# Interface mutations in a minibinder against a bacterial SH3 domain-containing protein

The starting design was a helical minibinder of 93 residues, which laid its first two helices across strands and loops of a variant SH3 domain-containing protein from Bacillales.

Target sequence: MKQYKVIHPHKSNYPDPIVLAKGDIVHYGEEDTEFPNWIFCESIKSKKRGWVPKQILSTPNEELIAKVKEDYAAYELNVTPGMIVLKEFELNEWSLVHTTEGEKGWVPNKVITPLKQ

Starting binder sequence: RRLSRRQARRLRRIFLEFLERFRGDDEAYSDVSSLALDLYDAVLRGGVSDERSARAFLARSPENAAVFEKYDRQFSSFIALFLAAASSSSDSQ

Backbone model:
């Protein structure tokens, strides 16, 4: 994993976010206007809600029901400028990152920049 | 072939109630959810309209047939409710 430096603060708005397993069923909601390809979903099983990458959702039917194709957790990481994080991967203008202490979560790509190694 | 808005809402309720029967049994829920959604989608689009075609749809692959056989009673009940909802609402209301 490559090292990135936090250059802008980011704080999570979702203290109890949606967590999904492959095969879970969701209500397929609205697409985010700021970050394309993020869909606001509600888990049928857990009733939790949150933003889910479009790529891990089946095409919704006429009643806005879709299947989850991969395990996913919508946890966002709280970060402050100067922190070093390790990027696992990026999707839809967000990155799944780890702190050096092992905390894991999503941050917008715009709050991090690569460190040269 | 298109269903009325009322038929579509009733099918949605039946589908959600089917999944609810497996709440607390994560293995069964994981086994049935994809196949149940596929049948639900097929009925919504009008591609499946009777019991024979619904059973053929569920048995289209060895993997699907195995899930259908394992949960035969539950899927048979689901098919019956689905087809009744898709058929009676279009005629009576």
């Amino acid at each position: 994993m490559k090292q990135y430096k936090v250059i802008h603060p980011h704080k999570s708005n979702y203290p109890d976010p949606i967590v999904l397993a492959k095969g879970d069923i969701v209500h397929y909601g609205e697409e985010d206007t700021e970050f394309p390809n993020w869909i606001f979903c509600e888990s049928i099983k857990s009733k939790k809600r949150g933003w889910v990458p479009k790529q891990i959702l089946s095409t919704p039917n006429e009643e806005l029901i879709a299947k989850v194709k991969e395990d996913y957790a919508a946890y966002e990481l709280n970060v402050t400028p100067g922190m070093i994080v390790l990027k696992e991967f990026e999707l839809n203008e967000w990155s799944l990152v780890h702190t050096t202490e092992g905390e894991k979560g999503w941050v917008p790509n715009k709050v991090i920049t690569p460190l040269k190694q | 072939r298109r269903l009325s808005r009322r038929q579509a809402r009733r099918l949605r309720r039946i589908f959600l109630e089917f999944l609810e029967r497996f709440r607390g049994d994560d293995e069964a829920y994981s086994d049935v959810s994809s196949l149940a959604l596929d049948l639900y989608d097929a009925v919504l689009r009008g591609g499946v309209s009777d019991e024979r075609s619904a059973r053929a749809f569920l048995a289209r692959s060895p993997e699907n047939a195995a899930v259908f056989e394992k949960y035969d009673r539950q899927f048979s009940s689901f098919i019956a409710l689905f087809l009744a909802a898709a058929s009676s609402s279009s005629d009576s209301q």

All structures and binding effects described here were predicted by a model, and none is an experimental observation. Residues belong to the binder unless assigned to the target.

From helix 1, Phe15, Leu16 and Leu19 together covered target Ile25, Ile44 and Ile65, while Ala8 and Arg12 rested against target Glu63. From helix 2, Leu37 lay over target Ile25, Ile65, Ala66 and Lys67, with Tyr40 and Leu44 reaching the neighbouring loop. Ser33, Ser34 and Asp41 supplied hydrogen bonds, and Asp26 formed a salt bridge with target Lys45. Each round mutated the best design so far, termed the current lead.

1. In mutant p.Arg12Leu/p.Leu37Phe/p.Tyr40Met, predicted binding was diminished. Phe37 kept the leucine's partners and Leu12 additionally reached target Ile65, but Met40 lost the tyrosine's packing against target Glu63 and Ile65. Phe15, Ser33 and Asp41 also gave up contacts. No single mutation could be blamed, and the starting design remained the current lead.

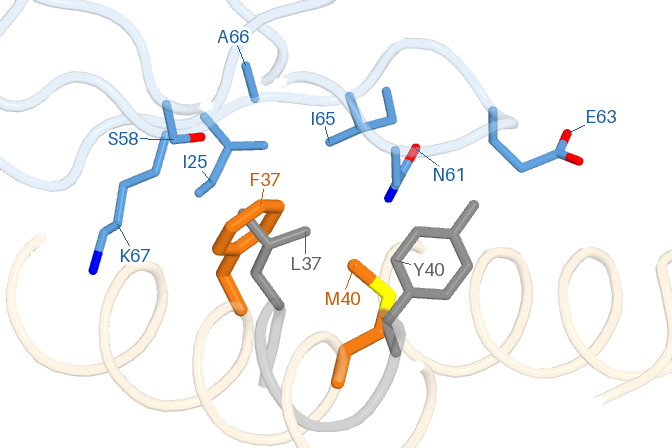
The p.Leu37Phe/p.Tyr40Met mutations, with old side chains in gray, new ones in orange and target residues, including Ile25, Glu63 and Ile65, in blue. Throughout, dashed lines are the polar contacts of just the one model drawn; some don't hold up in repeat predictions, and the text doesn't count them.

2. Following p.Ala8Tyr/p.Arg12Ser/p.Tyr40Gln, the binder was predicted to bind far less tightly. All three original residues had touched target Glu63, and Tyr40 had also covered target Ile65. The variant could not be placed reliably, so disruption of this edge of the interface was only an inference.

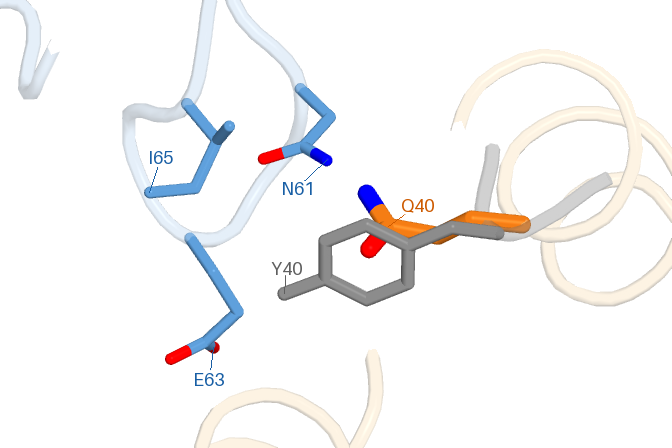
The p.Tyr40Gln mutation near target Asn61, Glu63 and Ile65, with the variant superimposed on the earlier pose.

3. The p.Phe15Tyr/p.Tyr29His/p.Leu44Ser combination was a heavy loser in modelled binding. Phe15 had contacted target Ile25 and Ile65, and Leu44 target Asn61, whereas Tyr29 had only grazed the surface. No dependable arrangement emerged. A hydroxyl among the isoleucines, or a shorter side chain at position 44, may have compromised the packing.

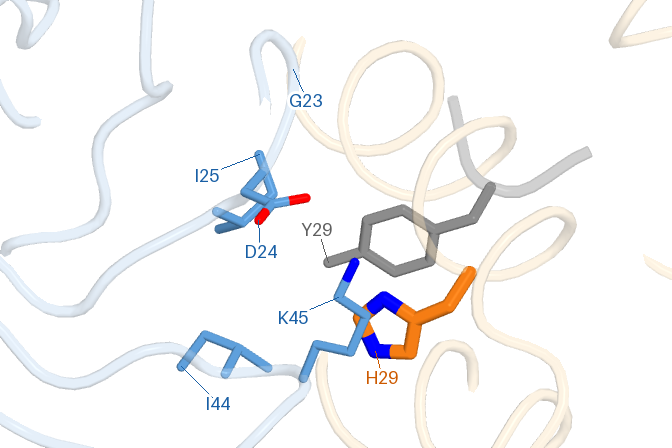
The p.Tyr29His mutation near target Asp24, Ile25 and Lys45.

4. The p.Leu19Ile/p.Ser33Gly/p.Leu37Trp mutations were expected to weaken binding. Ile19 still met target Ile25 and Trp37 extended to target Asn61, but Gly33 lost the hydrogen bond to the backbone of target Gly23 and most contact with target Ile25. Asp41 also lost its hydrogen bond, although Arg23, Tyr29 and Ser30 gained others. Glycine's flexibility within helix 2, or tryptophan's bulk, may have outweighed those gains.

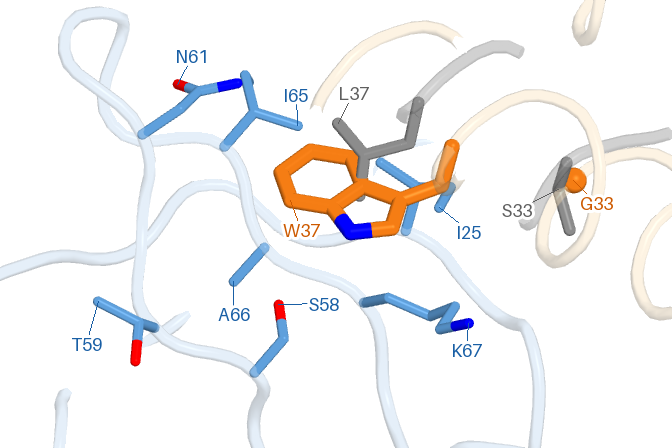
The p.Ser33Gly/p.Leu37Trp mutations with target Ile25, Asn61, Ile65 and Lys67.

5. The p.Arg12Ala/p.Ser33Ala/p.Ser49Asp variant was predicted to bind less avidly than the current lead. Ala12 stayed against target Glu63 and Ala33 against target Ile25, while loop position 49 had no stable partner before or after. Removing the serine hydroxyl cost the hydrogen bond to target Gly23, but that effect was not isolated.

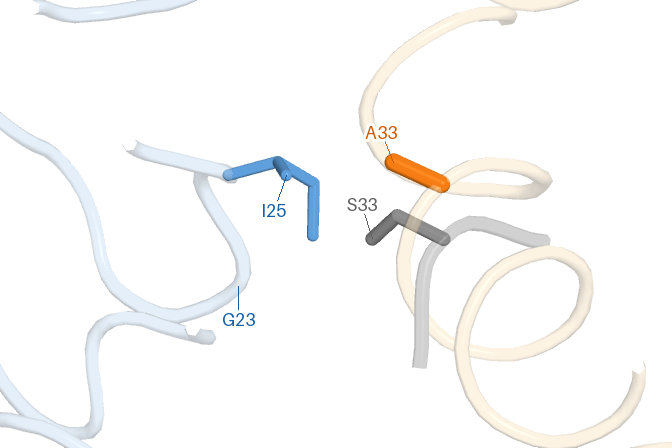
The p.Ser33Ala mutation beside target Gly23 and Ile25.

6. In mutant p.Gly24Asp/p.Ser33Ala/p.Asp91Ser, predicted binding was enhanced, and it became the current lead. Ala33 again kept only its packing against target Ile25, so the serine's hydrogen bond appeared dispensable. Leu44 newly reached target Glu62, but neither mutated loop residue engaged the target steadily. The contacts did not clearly explain the difference from round 5.

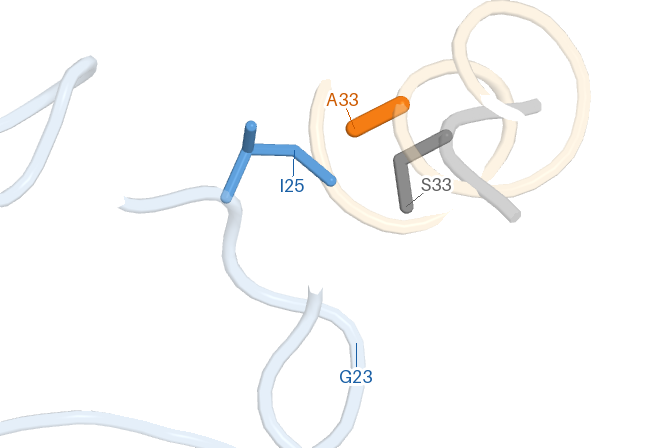
The p.Ser33Ala mutation in this variant, with target Gly23 and Ile25.

7. Following p.Leu16Arg/p.Leu37Glu/p.Asp38Trp, the binder was expected to bind much less tightly. Two leucines that had covered target isoleucines became charged, and Asp38, by then paired with target Lys67, lost its charge. Burying charge against a nonpolar surface is costly and plausibly contributed, although the variant's placement was too uncertain to show this.

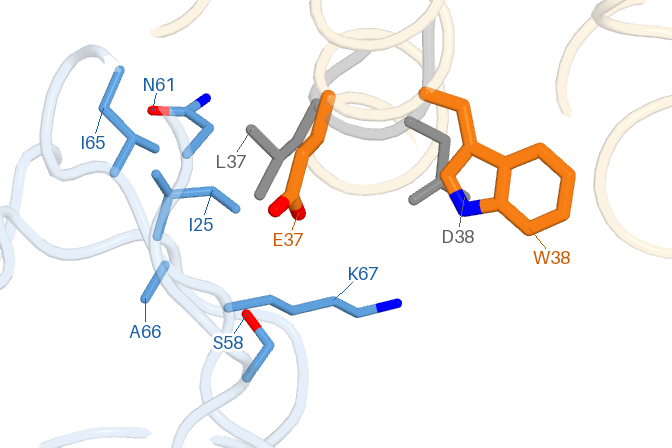
The p.Leu37Glu/p.Asp38Trp mutations near target Ile25, Ile65 and Lys67.

8. The p.Arg12Ala/p.Arg13Glu/p.Ala33Lys combination lost by a wide margin in computed binding. Arg12 had touched target Glu63, Arg13 had no lasting contact, and Ala33 had sat against target Ile25. A long, charged lysine may not have fitted the alanine's space, but no trustworthy complex was obtained.

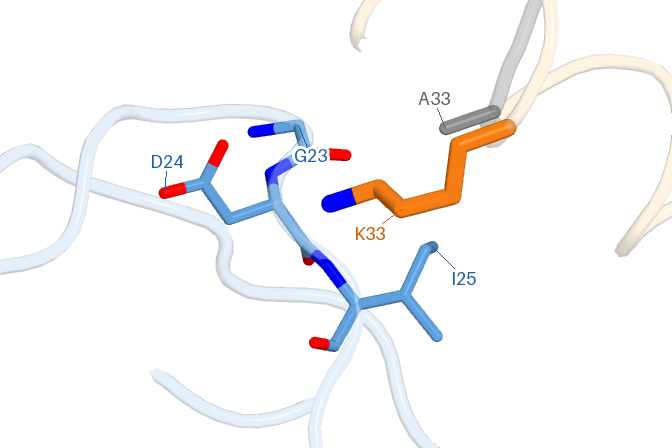
The p.Ala33Lys mutation near target Gly23, Asp24 and Ile25, with the variant overlaid on the earlier pose.

9. The single mutation p.Leu37Phe was expected to improve binding, and was carried forward. The ring met the same target residues as leucine (Ile25, Ile65, Ala66 and Lys67), perhaps covering them more fully. Arg12 gained contact with target Ile65, while Tyr40 left target Glu63 and Asp41 lost its hydrogen bond to target Asn61. This suggested that the setback in round 1 had involved the accompanying mutations.

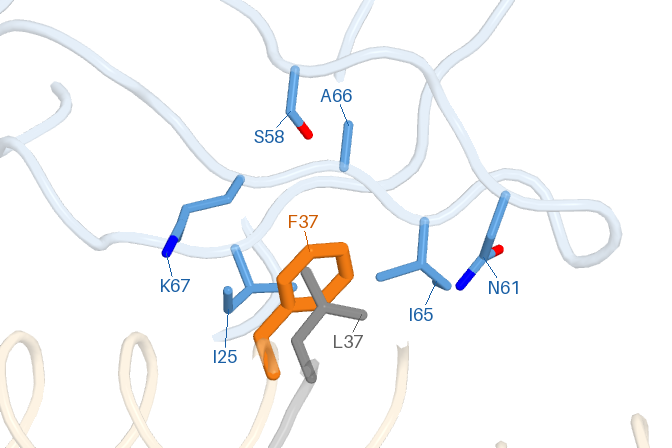
The p.Leu37Phe mutation with target Ile25, Ile65, Ala66 and Lys67.

10. The p.Leu16Arg/p.Arg23Tyr/p.Tyr29Ala variant was predicted to bind far less avidly than the current lead. Arg16 still touched target Ile44 but brought a positive charge near target Lys47. Tyr23 kept the backbone hydrogen bond to target Ile44 and lost that to target Lys45, a residue Ala29 scarcely reached. Repulsion and reduced packing could both have contributed, even though a similar charge had left position 23.

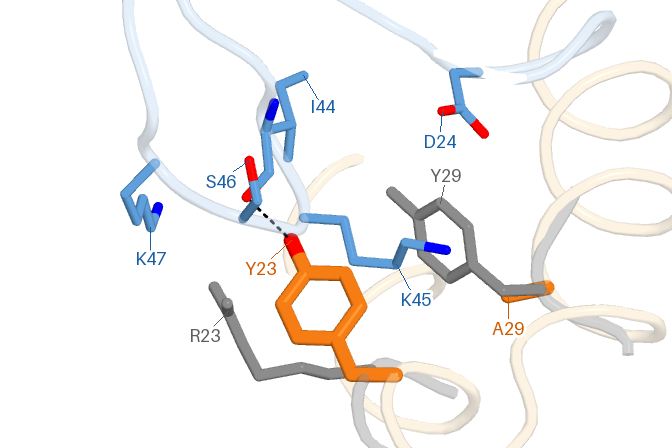
The p.Arg23Tyr/p.Tyr29Ala mutations near target Ile44, Lys45 and Lys47.

11. In mutant p.Ala8Arg/p.Arg12Ala/p.Asp50Gly, modelled binding was enhanced, and all three mutations entered the current lead. Arg8 formed salt bridges with target Glu62 and Glu63, whereas Arg12 had bridged only to the latter. Ala12 still touched target Glu63, Leu16 gained target Ile65, and loop position 50 remained unengaged. Moving the arginine one helical turn probably suited this acidic loop, although that change was not tested alone.

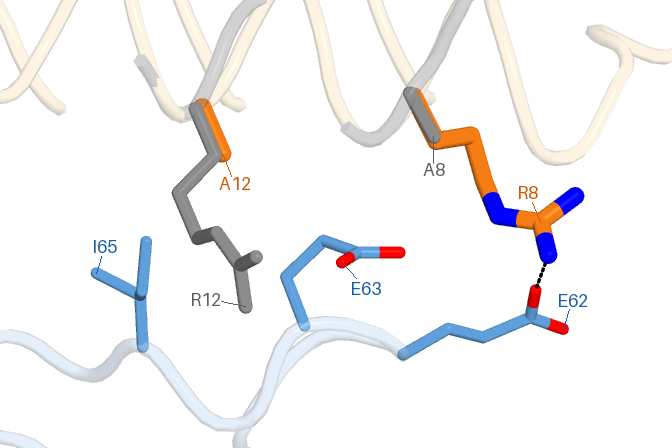
The p.Ala8Arg/p.Arg12Ala mutations with target Glu62, Glu63 and Ile65.

12. Following p.Arg23Lys, the binder was predicted to bind about as tightly as the current lead, which was retained. Arg23 had hydrogen-bonded to the backbone of target Ile44 and Lys45, whereas Lys23 merely brushed the latter. Either those bonds contributed little, or their loss was offset by less repulsion from target Lys47.

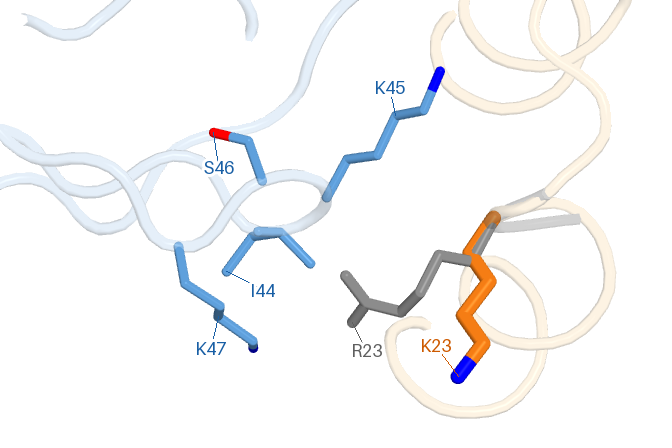
The p.Arg23Lys mutation beside target Ile44, Lys45, Ser46 and Lys47.

13. The p.Ser34Gly/p.Ala80Glu/p.Phe82Leu combination was a loser in predicted binding. Gly34 gave up the serine's hydrogen bond to target Lys67 and most contact with target Gly23. Arg8 also released target Glu63, and Ser30 lost its hydrogen bond to target Asp24. Positions 80 and 82, in helix 5, made no sustained target contact, so any effect of theirs was presumably indirect.

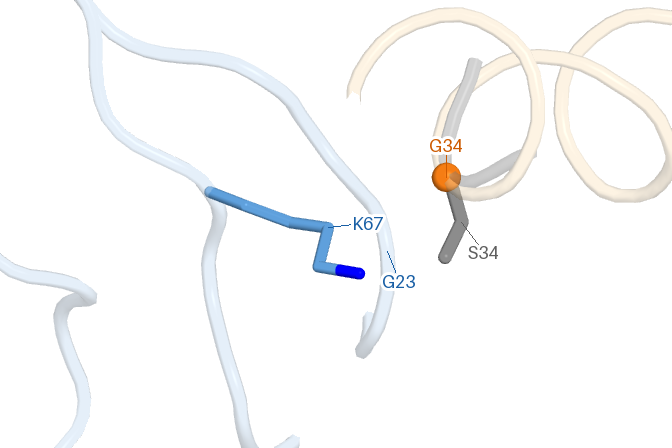
The p.Ser34Gly mutation with target Gly23 and Lys67.

14. The p.Arg23Glu/p.Ser34His/p.Phe37Tyr mutations were expected to weaken binding greatly. His34 preserved the hydrogen bond to target Lys67, and Tyr37 kept the ring's packing while adding a hydrogen bond to target Ser58. Glu23 lost the bonds to the target backbone, but so had Lys23 without evident cost. The contacts therefore left the size of the decline unexplained.

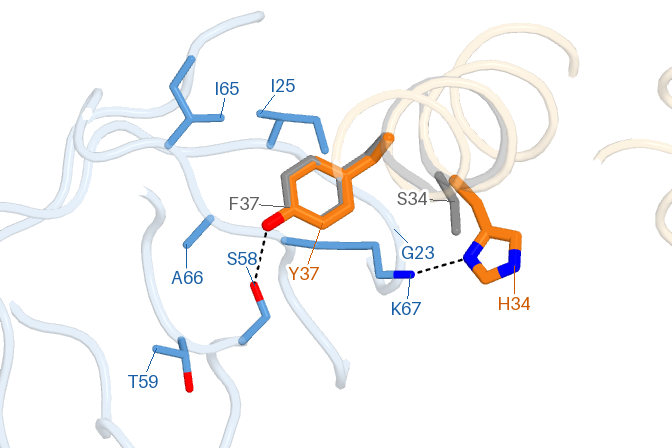
The p.Ser34His/p.Phe37Tyr mutations near target Gly23, Ser58, Ile65 and Lys67.

15. The p.Leu19Phe/p.Phe37Glu/p.Leu44Asn variant was computed to bind much less avidly than the current lead. Leu19 had met target Ile25, Leu44 target Asn61, and Phe37 the central nonpolar patch. As in round 7, a variant carrying Glu37 could not be positioned with confidence, consistent with the patch disfavoring charge, though other mutations were present both times.

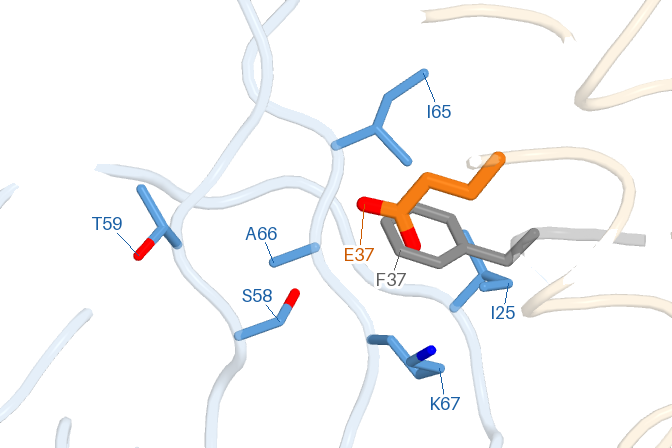
The p.Phe37Glu mutation with target Ile25, Ile65, Ala66 and Lys67.

16. In mutant p.Phe15Ala/p.Leu16Gly/p.Ala33Leu, predicted binding was sharply diminished. Helix 1 lost side chains that had covered target Ile25, Ile44 and Ile65, while position 33 grew bulkier. Lost packing, a less stable helix and crowding were all plausible causes, but the bound arrangement remained unresolved.

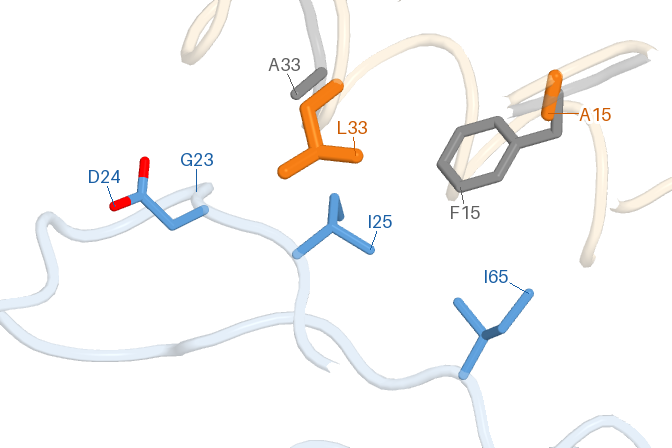
The p.Phe15Ala/p.Ala33Leu mutations near target Gly23, Ile25 and Ile65, with the variant superimposed on the earlier pose.

The best design overall came from round 11 and was predicted to bind far better than the start, with a confidently modelled interface. It carried p.Ala8Arg/p.Arg12Ala/p.Gly24Asp/p.Ser33Ala/p.Leu37Phe/p.Asp50Gly/p.Asp91Ser.

Final binder sequence: RRLSRRQRRRLARIFLEFLERFRDDDEAYSDVASLAFDLYDAVLRGGVSGERSARAFLARSPENAAVFEKYDRQFSSFIALFLAAASSSSSSQ

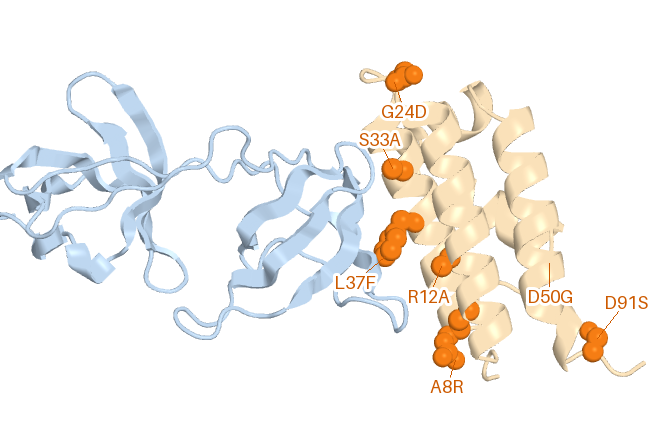
The final complex, with the target in pale blue, the binder in pale orange and side chains that differ from the start as orange spheres.

The predictions favored a nonpolar centre over target Ile25, Ile44 and Ile65, built from Phe15, Leu16, Leu19, a small Ala33 and Phe37, the only improvement isolated by a single mutation. Around it, they favored complementary polar groups: Arg8 facing target Glu62 and Glu63, Asp26 facing target Lys45, and Ser34 and Asp38 facing target Lys67. Tyr29, Tyr40 and Leu44 covered the edges, and position 23 accepted arginine or lysine. On the less direct evidence of combined mutations, the predictions favored avoiding charge at positions 16 and 37, large side chains at 33, glycine in the contacting helices and replacement of the aromatic residues at 15 and 40.